# A nanobody against the thioesterase THEM4

The surface this nanobody covers on acyl-coenzyme A thioesterase THEM4, from Desulfatibacillum, spans an N-terminal loop, neighboring strands and turns, and two helices, one near the C-terminus. It mixes hydrophobic side chains with charged ones and exposed backbone. All structures and binding effects here are computed, not measured.

Target sequence: MEETQRIPLPNLEGYNCFACGSANPIGLHMHFFLEGDKVVSDLVLDQNLAGWENLVHGGIISTLMDEIVGWTVITLKRKFFVTRSLNIRYLRPIPVGSKVRVQGKFRSESENGRATIDALLLGPDGRKSATGKAEVAFLSEKRIKEIPQSHQKDMNWLFEQLEIAFNKSALSE

Starting nanobody: DVQLQESGGGLVQAGGSLRLSCAASGSSSSFPYAGWWRQAPGKEREFVARILLGVNTLLADSVKGRFTISIDSAENTLALQMNRLKPEDTAVYYCFAWANRNYWGQGTQVTVSS

Predicted complex (target, then binder):
Amino acid sequence: MEETQRIPLPNLEGYNCFACGSANPIGLHMHFFLEGDKVVSDLVLDQNLAGWENLVHGGIISTLMDEIVGWTVITLKRKFFVTRSLNIRYLRPIPVGSKVRVQGKFRSESENGRATIDALLLGPDGRKSATGKAEVAFLSEKRIKEIPQSHQKDMNWLFEQLEIAFNKSALSE
Amino acid sequence: DVQLQESGGGLVQAGGSLRLSCAASGSSSSFPYAGWWRQAPGKEREFVARILLGVNTLLADSVKGRFTISIDSAENTLALQMNRLKPEDTAVYYCFAWANRNYWGQGTQVTVSS
């Protein structure tokens, strides 16, 4: 039986992003991997993330979905983008303390620079707890120049780190 | 189990062209990440080109403008078009693909004579 392998994706060290930033003291500190054609993140959703009745807040679920969509685009397209929409279906509650998996899969890209990404949240029992469908828009070169220079540098650095990670995985035989 | 097989290598004079192909056996799905690496005698294997989701390409600086990576949809194969070949392009060229793990082909020899 062959083991499933995964490529660890680079962390955004020193970032204050609520979802993936290492510097945010109240953040989720998500870590990401490429498994097959999916970007995945596994984490425990502790009691500080509660909504009603010791269940994980729906807004946290939405945060997980939004972040996995973004990392799917970053990892497989290496482009600047904005999320245009994210539609979420909440299927099963998640108790605090649960270990969950969120995963993203790139679906399609249109000629007008729009793309569709599917997201899926698996609960502690391995069942679907939430699903998401996102549309993103890729930024033109003109629009990229209008975002802050520090953001442009950070994203270009991340694209370079992704190439290093993929090359390292190829050579690790 | 997936196996990759390269073809299209050979001997060519400097300035000439070759087209390498890579076919996968034992697989029904596409690979989100695939590419070409090469290894010259006495040197470490080096990156040549890769393609993401069949469309997003990157080539090594040493081959930019001369090589093109693509998916041949008619043959469902990974291709490397090599133009304006130089003696320093002489190497064994390996097809690489990633899915649930890394897969490598056995390699095909490309020799560019001056």

Positions run sequentially along each chain, without antibody-specific numbering. Each round makes replacements in the nanobody and compares the result with the reference, the best design so far.

## Round 1: L to Y at position 58

What does tyrosine do at this CDR2 site?

Prediction: a large loss. L58 rests against the target's E163. The variant cannot be placed reliably, so the contacts offer no explanation.

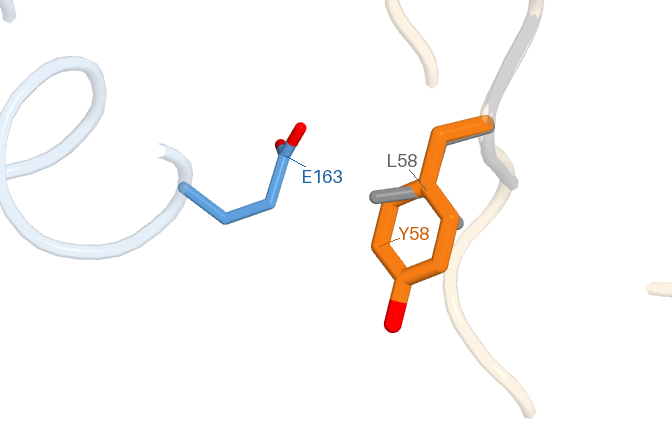
L to Y at position 58, overlaid on the earlier pose near target E163, with the old side chain gray, the new one orange and target residues blue. These views use one predicted model apiece and draw its polar contacts as dashes; the text goes by what most predictions agree on, which may be fewer bonds.

## Round 2: P to S at position 32

How does serine compare with proline in CDR1?

Prediction: affinity is lower. P32 lies against the target's D37, while the serine version has no dependable pose. Proline restricts the backbone and may help hold the loop in shape.

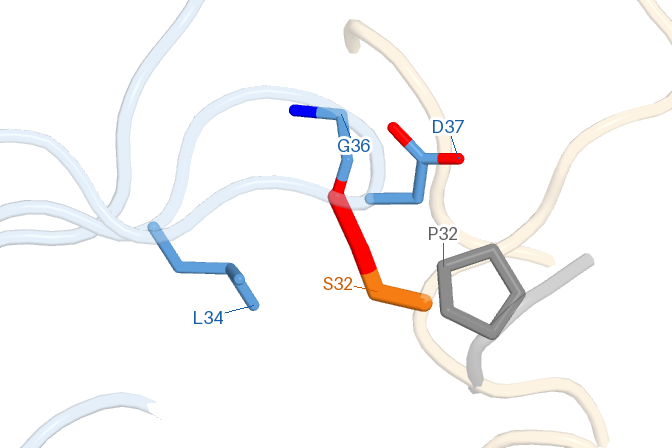
P to S at position 32, with target L34, G36 and D37.

## Round 3: W to S at position 98

What follows from putting serine in this CDR3 position?

Prediction: the variant is expected to be a much weaker binder. W98 covers the target's Q5, R6, I7 and L34. The new binding mode is uncertain, but serine is probably too small to span that patch.

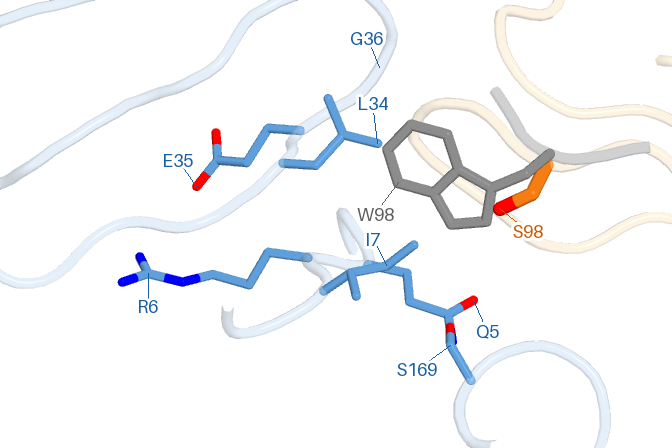
W to S at position 98, with target Q5, R6, I7 and L34.

## Round 4: W to L at position 98

How does leucine fare at the same site?

Prediction: the replacement is computed to be unfavorable, though less so than serine. Again no clear pose emerges. Leucine's hydrophobic bulk may suit the target's I7 and L34 without matching a flat aromatic ring.

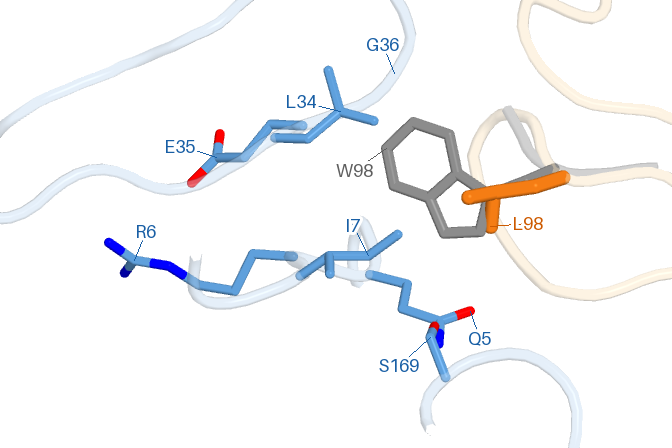
W to L at position 98, with target Q5, R6, I7 and L34.

## Round 5: Y to V at position 33, L to G at position 52

What happens with smaller side chains in both CDR1 and CDR2?

Prediction: affinity is far lower. Y33 and L52 both touch the target's F166, and L52 also meets its R78. Shrinking them plausibly uncovers that phenylalanine, but the pose is unresolved and this round cannot separate their effects.

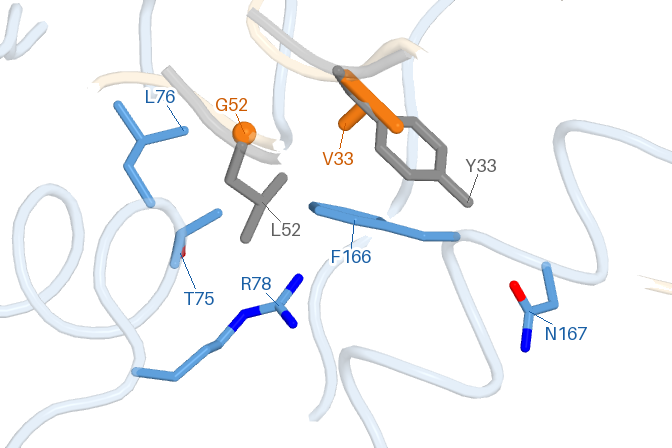
Y to V at position 33 and L to G at position 52, with target R78 and F166.

## Round 6: L to D at position 52

How does an acid behave at this CDR2 position?

Prediction: it impairs binding severely. Aspartate could in principle pair with the target's R78, yet the model finds no convincing arrangement. Leucine also contacts the target's F166, where burying a charge is probably costly.

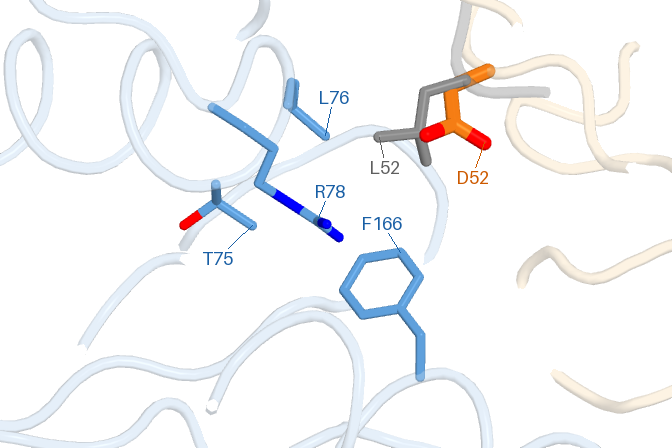
L to D at position 52, with target L76, R78 and F166.

## Round 7: N to K at position 100

What does a positive charge do here in CDR3?

Prediction: a large loss. N100 forms a backbone-to-backbone hydrogen bond with the target's Q5. Lysine could make the same bond, and without a trustworthy pose the cause stays unclear.

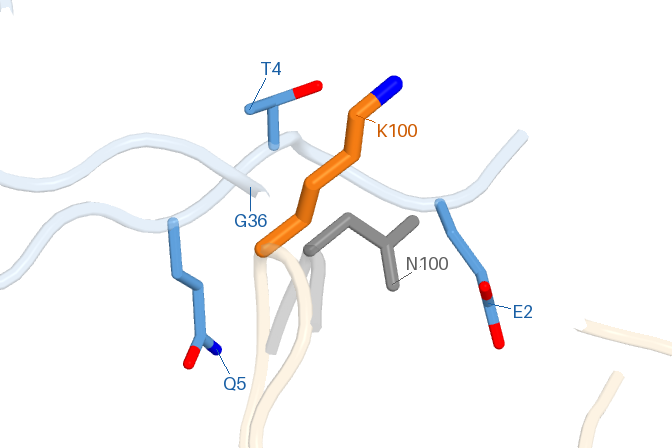
N to K at position 100, overlaid on the earlier pose near target E2, T4, Q5 and G36.

## Round 8: L to E at position 52, N to Y at position 56

How does CDR2 respond to a glutamate and a tyrosine together?

Prediction: the pair is computed to be strongly unfavorable, and its placement is uncertain. Glutamate puts a charge where leucine meets the target's F166. Tyrosine replaces an asparagine that hydrogen-bonds to the backbone of the target's K77. Either could be responsible.

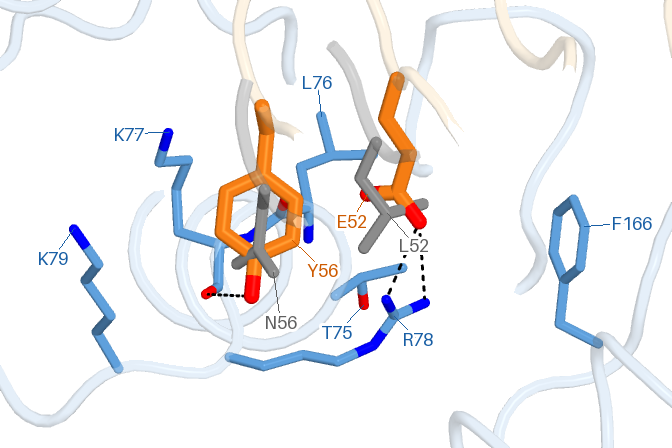
L to E at position 52 and N to Y at position 56, with target K77, R78 and F166.

## Round 9: Y to V at position 33

What does this CDR1 replacement do alone?

Prediction: affinity is much lower. No reliable complex emerges, but valine likely lacks the reach and ring surface that Y33 offers the target's F166. This replacement could by itself account for round 5.

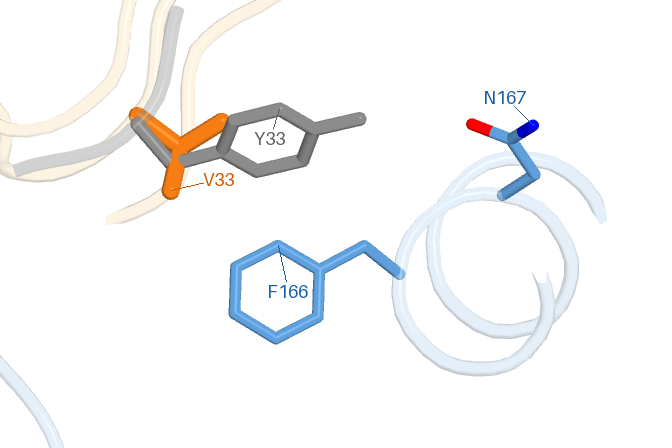
Y to V at position 33, overlaid on the earlier pose near target F166 and N167.

## Round 10: N to D at position 100

What does a negative charge do here in CDR3?

Prediction: a large gain, making this the reference. D100 keeps the backbone hydrogen bond to the target's Q5, while the nanobody's A99 loses its bond to the target's G36. These contacts do not explain the improvement. Aspartate is close to asparagine in shape and, unlike lysine, may favor a suitable loop conformation.

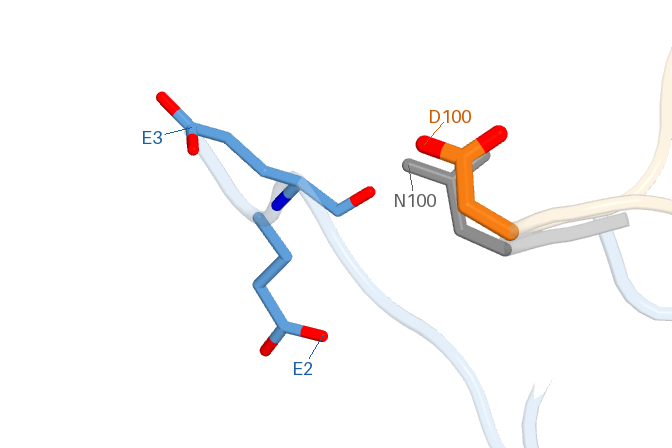
N to D at position 100, with target E2 and E3.

## Round 11: L to Y at position 58

How does this replacement fare with D100 present?

Prediction: the variant is again expected to be a far weaker binder. L58 still sits against the target's E163 in the reference, and the tyrosine version's poorly defined pose reveals no cause.

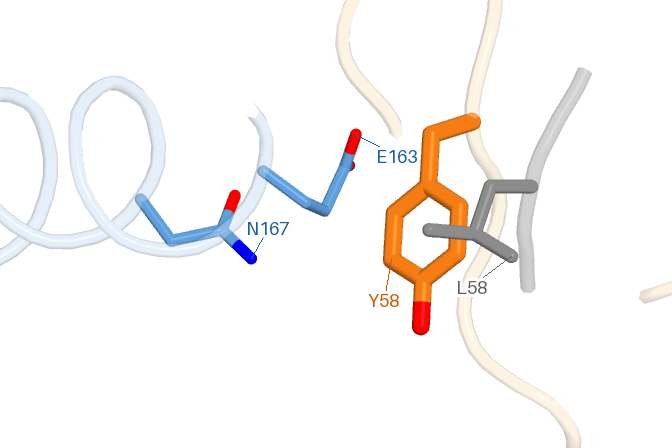
L to Y at position 58, with target E163 and N167.

## Round 12: R to Q at position 101, N to R at position 102

What comes of moving an arginine one step along CDR3?

Prediction: affinity is lower. Q101 touches the target's Q5, as R101 does. R102 keeps the hydrogen bonds to the target's Q5 and the backbone of S169, and loses one to the S169 side chain. It also reaches the target's A170, S172 and E173, hydrogen-bonding to S172. The broader contact does not explain the loss, and neither replacement is tested alone.

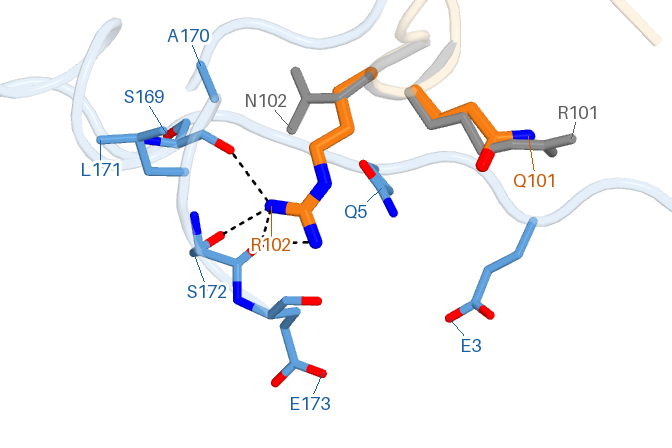
R to Q at position 101 and N to R at position 102, with target Q5, S169, A170, S172 and E173.

## Round 13: Y to E at position 33, W to Y at position 98

What happens when both aromatic positions change?

Prediction: a large loss, with no settled pose. Glutamate substitutes a charge for the ring against the target's F166, while tyrosine brings a smaller ring to its I7 and L34. This round alone cannot apportion the effect.

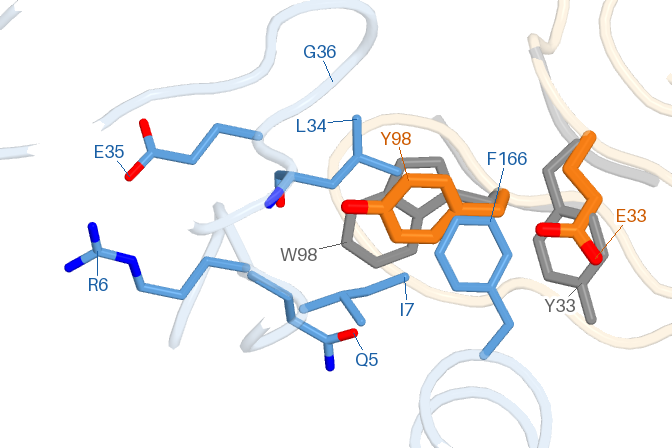
Y to E at position 33 and W to Y at position 98, overlaid on the earlier pose near target I7, L34 and F166.

## Round 14: W to Y at position 98

What does this CDR3 replacement do alone?

Prediction: it improves binding greatly, and joins D100 in the reference. Y98 gives up tryptophan's contact with the target's R6 but packs against I7, L34 and G36. It hydrogen-bonds to the target backbone at Q5, L34 and G36, where W98 bonds only to G36. Elsewhere, the nanobody's Y33 reaches the target's A170, and its N102 loses the bond to the S169 side chain.

A ring with a hydroxyl seems well matched to hydrophobic residues bordered by exposed backbone. The result also points to E33 as the problem in round 13.

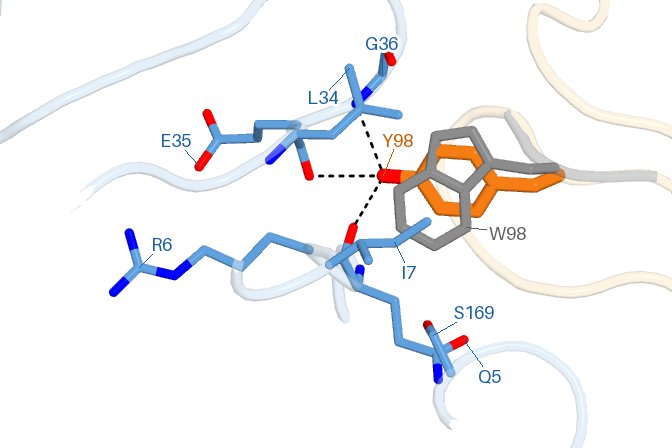
W to Y at position 98, with target Q5, I7, L34 and G36.

## Round 15: L to G at position 58, N to S at position 102

How do smaller residues fare at these CDR2 and CDR3 sites?

Prediction: affinity is far lower, and the binding mode is unresolved. Glycine removes the side chain resting on the target's E163. Serine may be too short for N102's hydrogen bond to the backbone of the target's S169. Their separate effects are unknown.

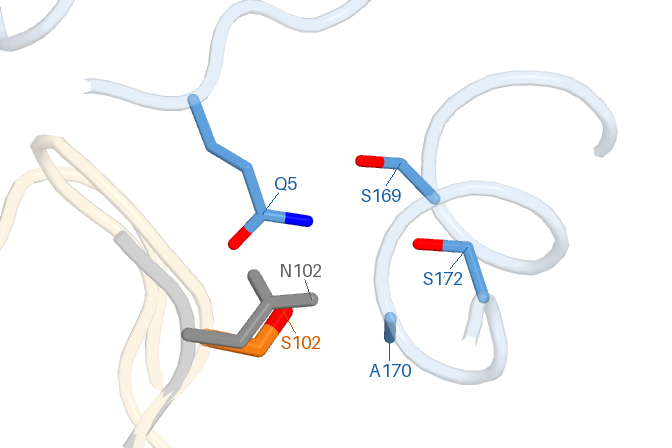
N to S at position 102, overlaid on the earlier pose near target Q5, S169, A170 and S172.

## Round 16: V to D at position 55, L to Y at position 58

What does this CDR2 combination do?

Prediction: the variant is expected to be a stronger binder, and both replacements enter the reference. V55 only grazes the target's K77, whereas D55 forms a salt bridge with it, despite the like-charged target E109 nearby. Y58 rests on the target's E163, as leucine does. The nanobody's F47, L52 and N102 gain contacts with the target's N167, L76 and A170, respectively, while its Y33 leaves A170.

The salt bridge is a plausible contributor. However, D55 is never tested alone, and the earlier Y58 variants lacked Y98, so the credit cannot be assigned.

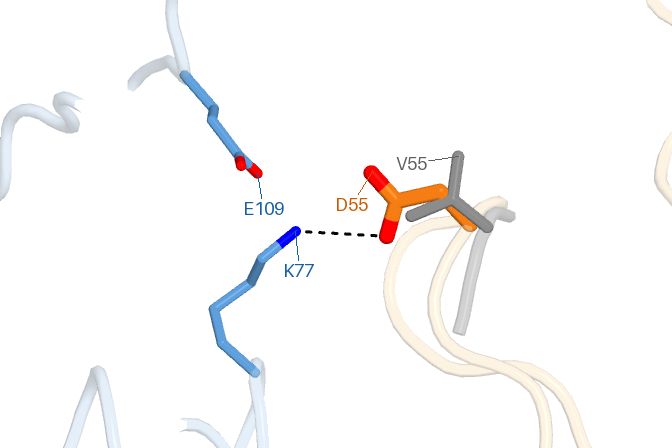
V to D at position 55, with target K77 and E109.

## The final design

The best design carries D55, Y58, Y98 and D100. Its predicted affinity is far higher than the starting nanobody's, and its interface is modelled with confidence.

Final nanobody: DVQLQESGGGLVQAGGSLRLSCAASGSSSSFPYAGWWRQAPGKEREFVARILLGDNTYLADSVKGRFTISIDSAENTLALQMNRLKPEDTAVYYCFAYADRNYWGQGTQVTVSS

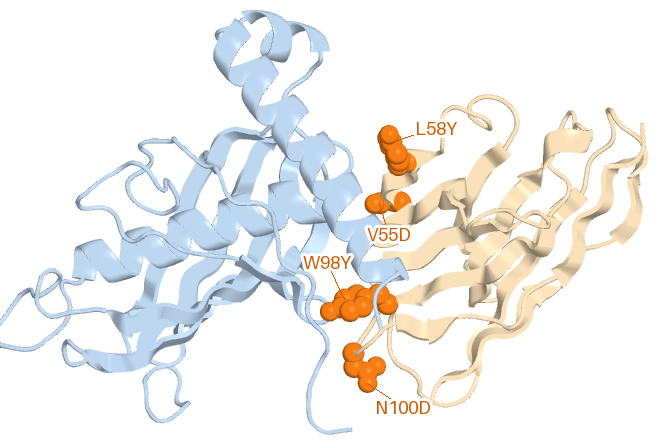
The final complex, with the target pale blue, the nanobody pale orange and the changed side chains as orange spheres.

## What this target wants

At the target's I7 and L34, the predictions favor an aromatic residue that also hydrogen-bonds to backbone: Y98 leads tryptophan, with leucine and serine behind. Nearby they favor D100 over asparagine, and disfavor lysine.

Around the target's F166, they favor the nanobody's aromatic Y33 and hydrophobic L52, and argue against acids at either position or valine at 33. P32 is preferred to serine. Framework residues W37, F47 and W104, with F96 in CDR3, cover more of the same target helix, though none is varied.

At the polar edges, the preferred design pairs its D55 with the target's K77 and its R50 with E163, while its N56 and N102 bond to target backbone. Y58 is favored only in the company of D55 and Y98, and carries a large predicted loss in both earlier backgrounds.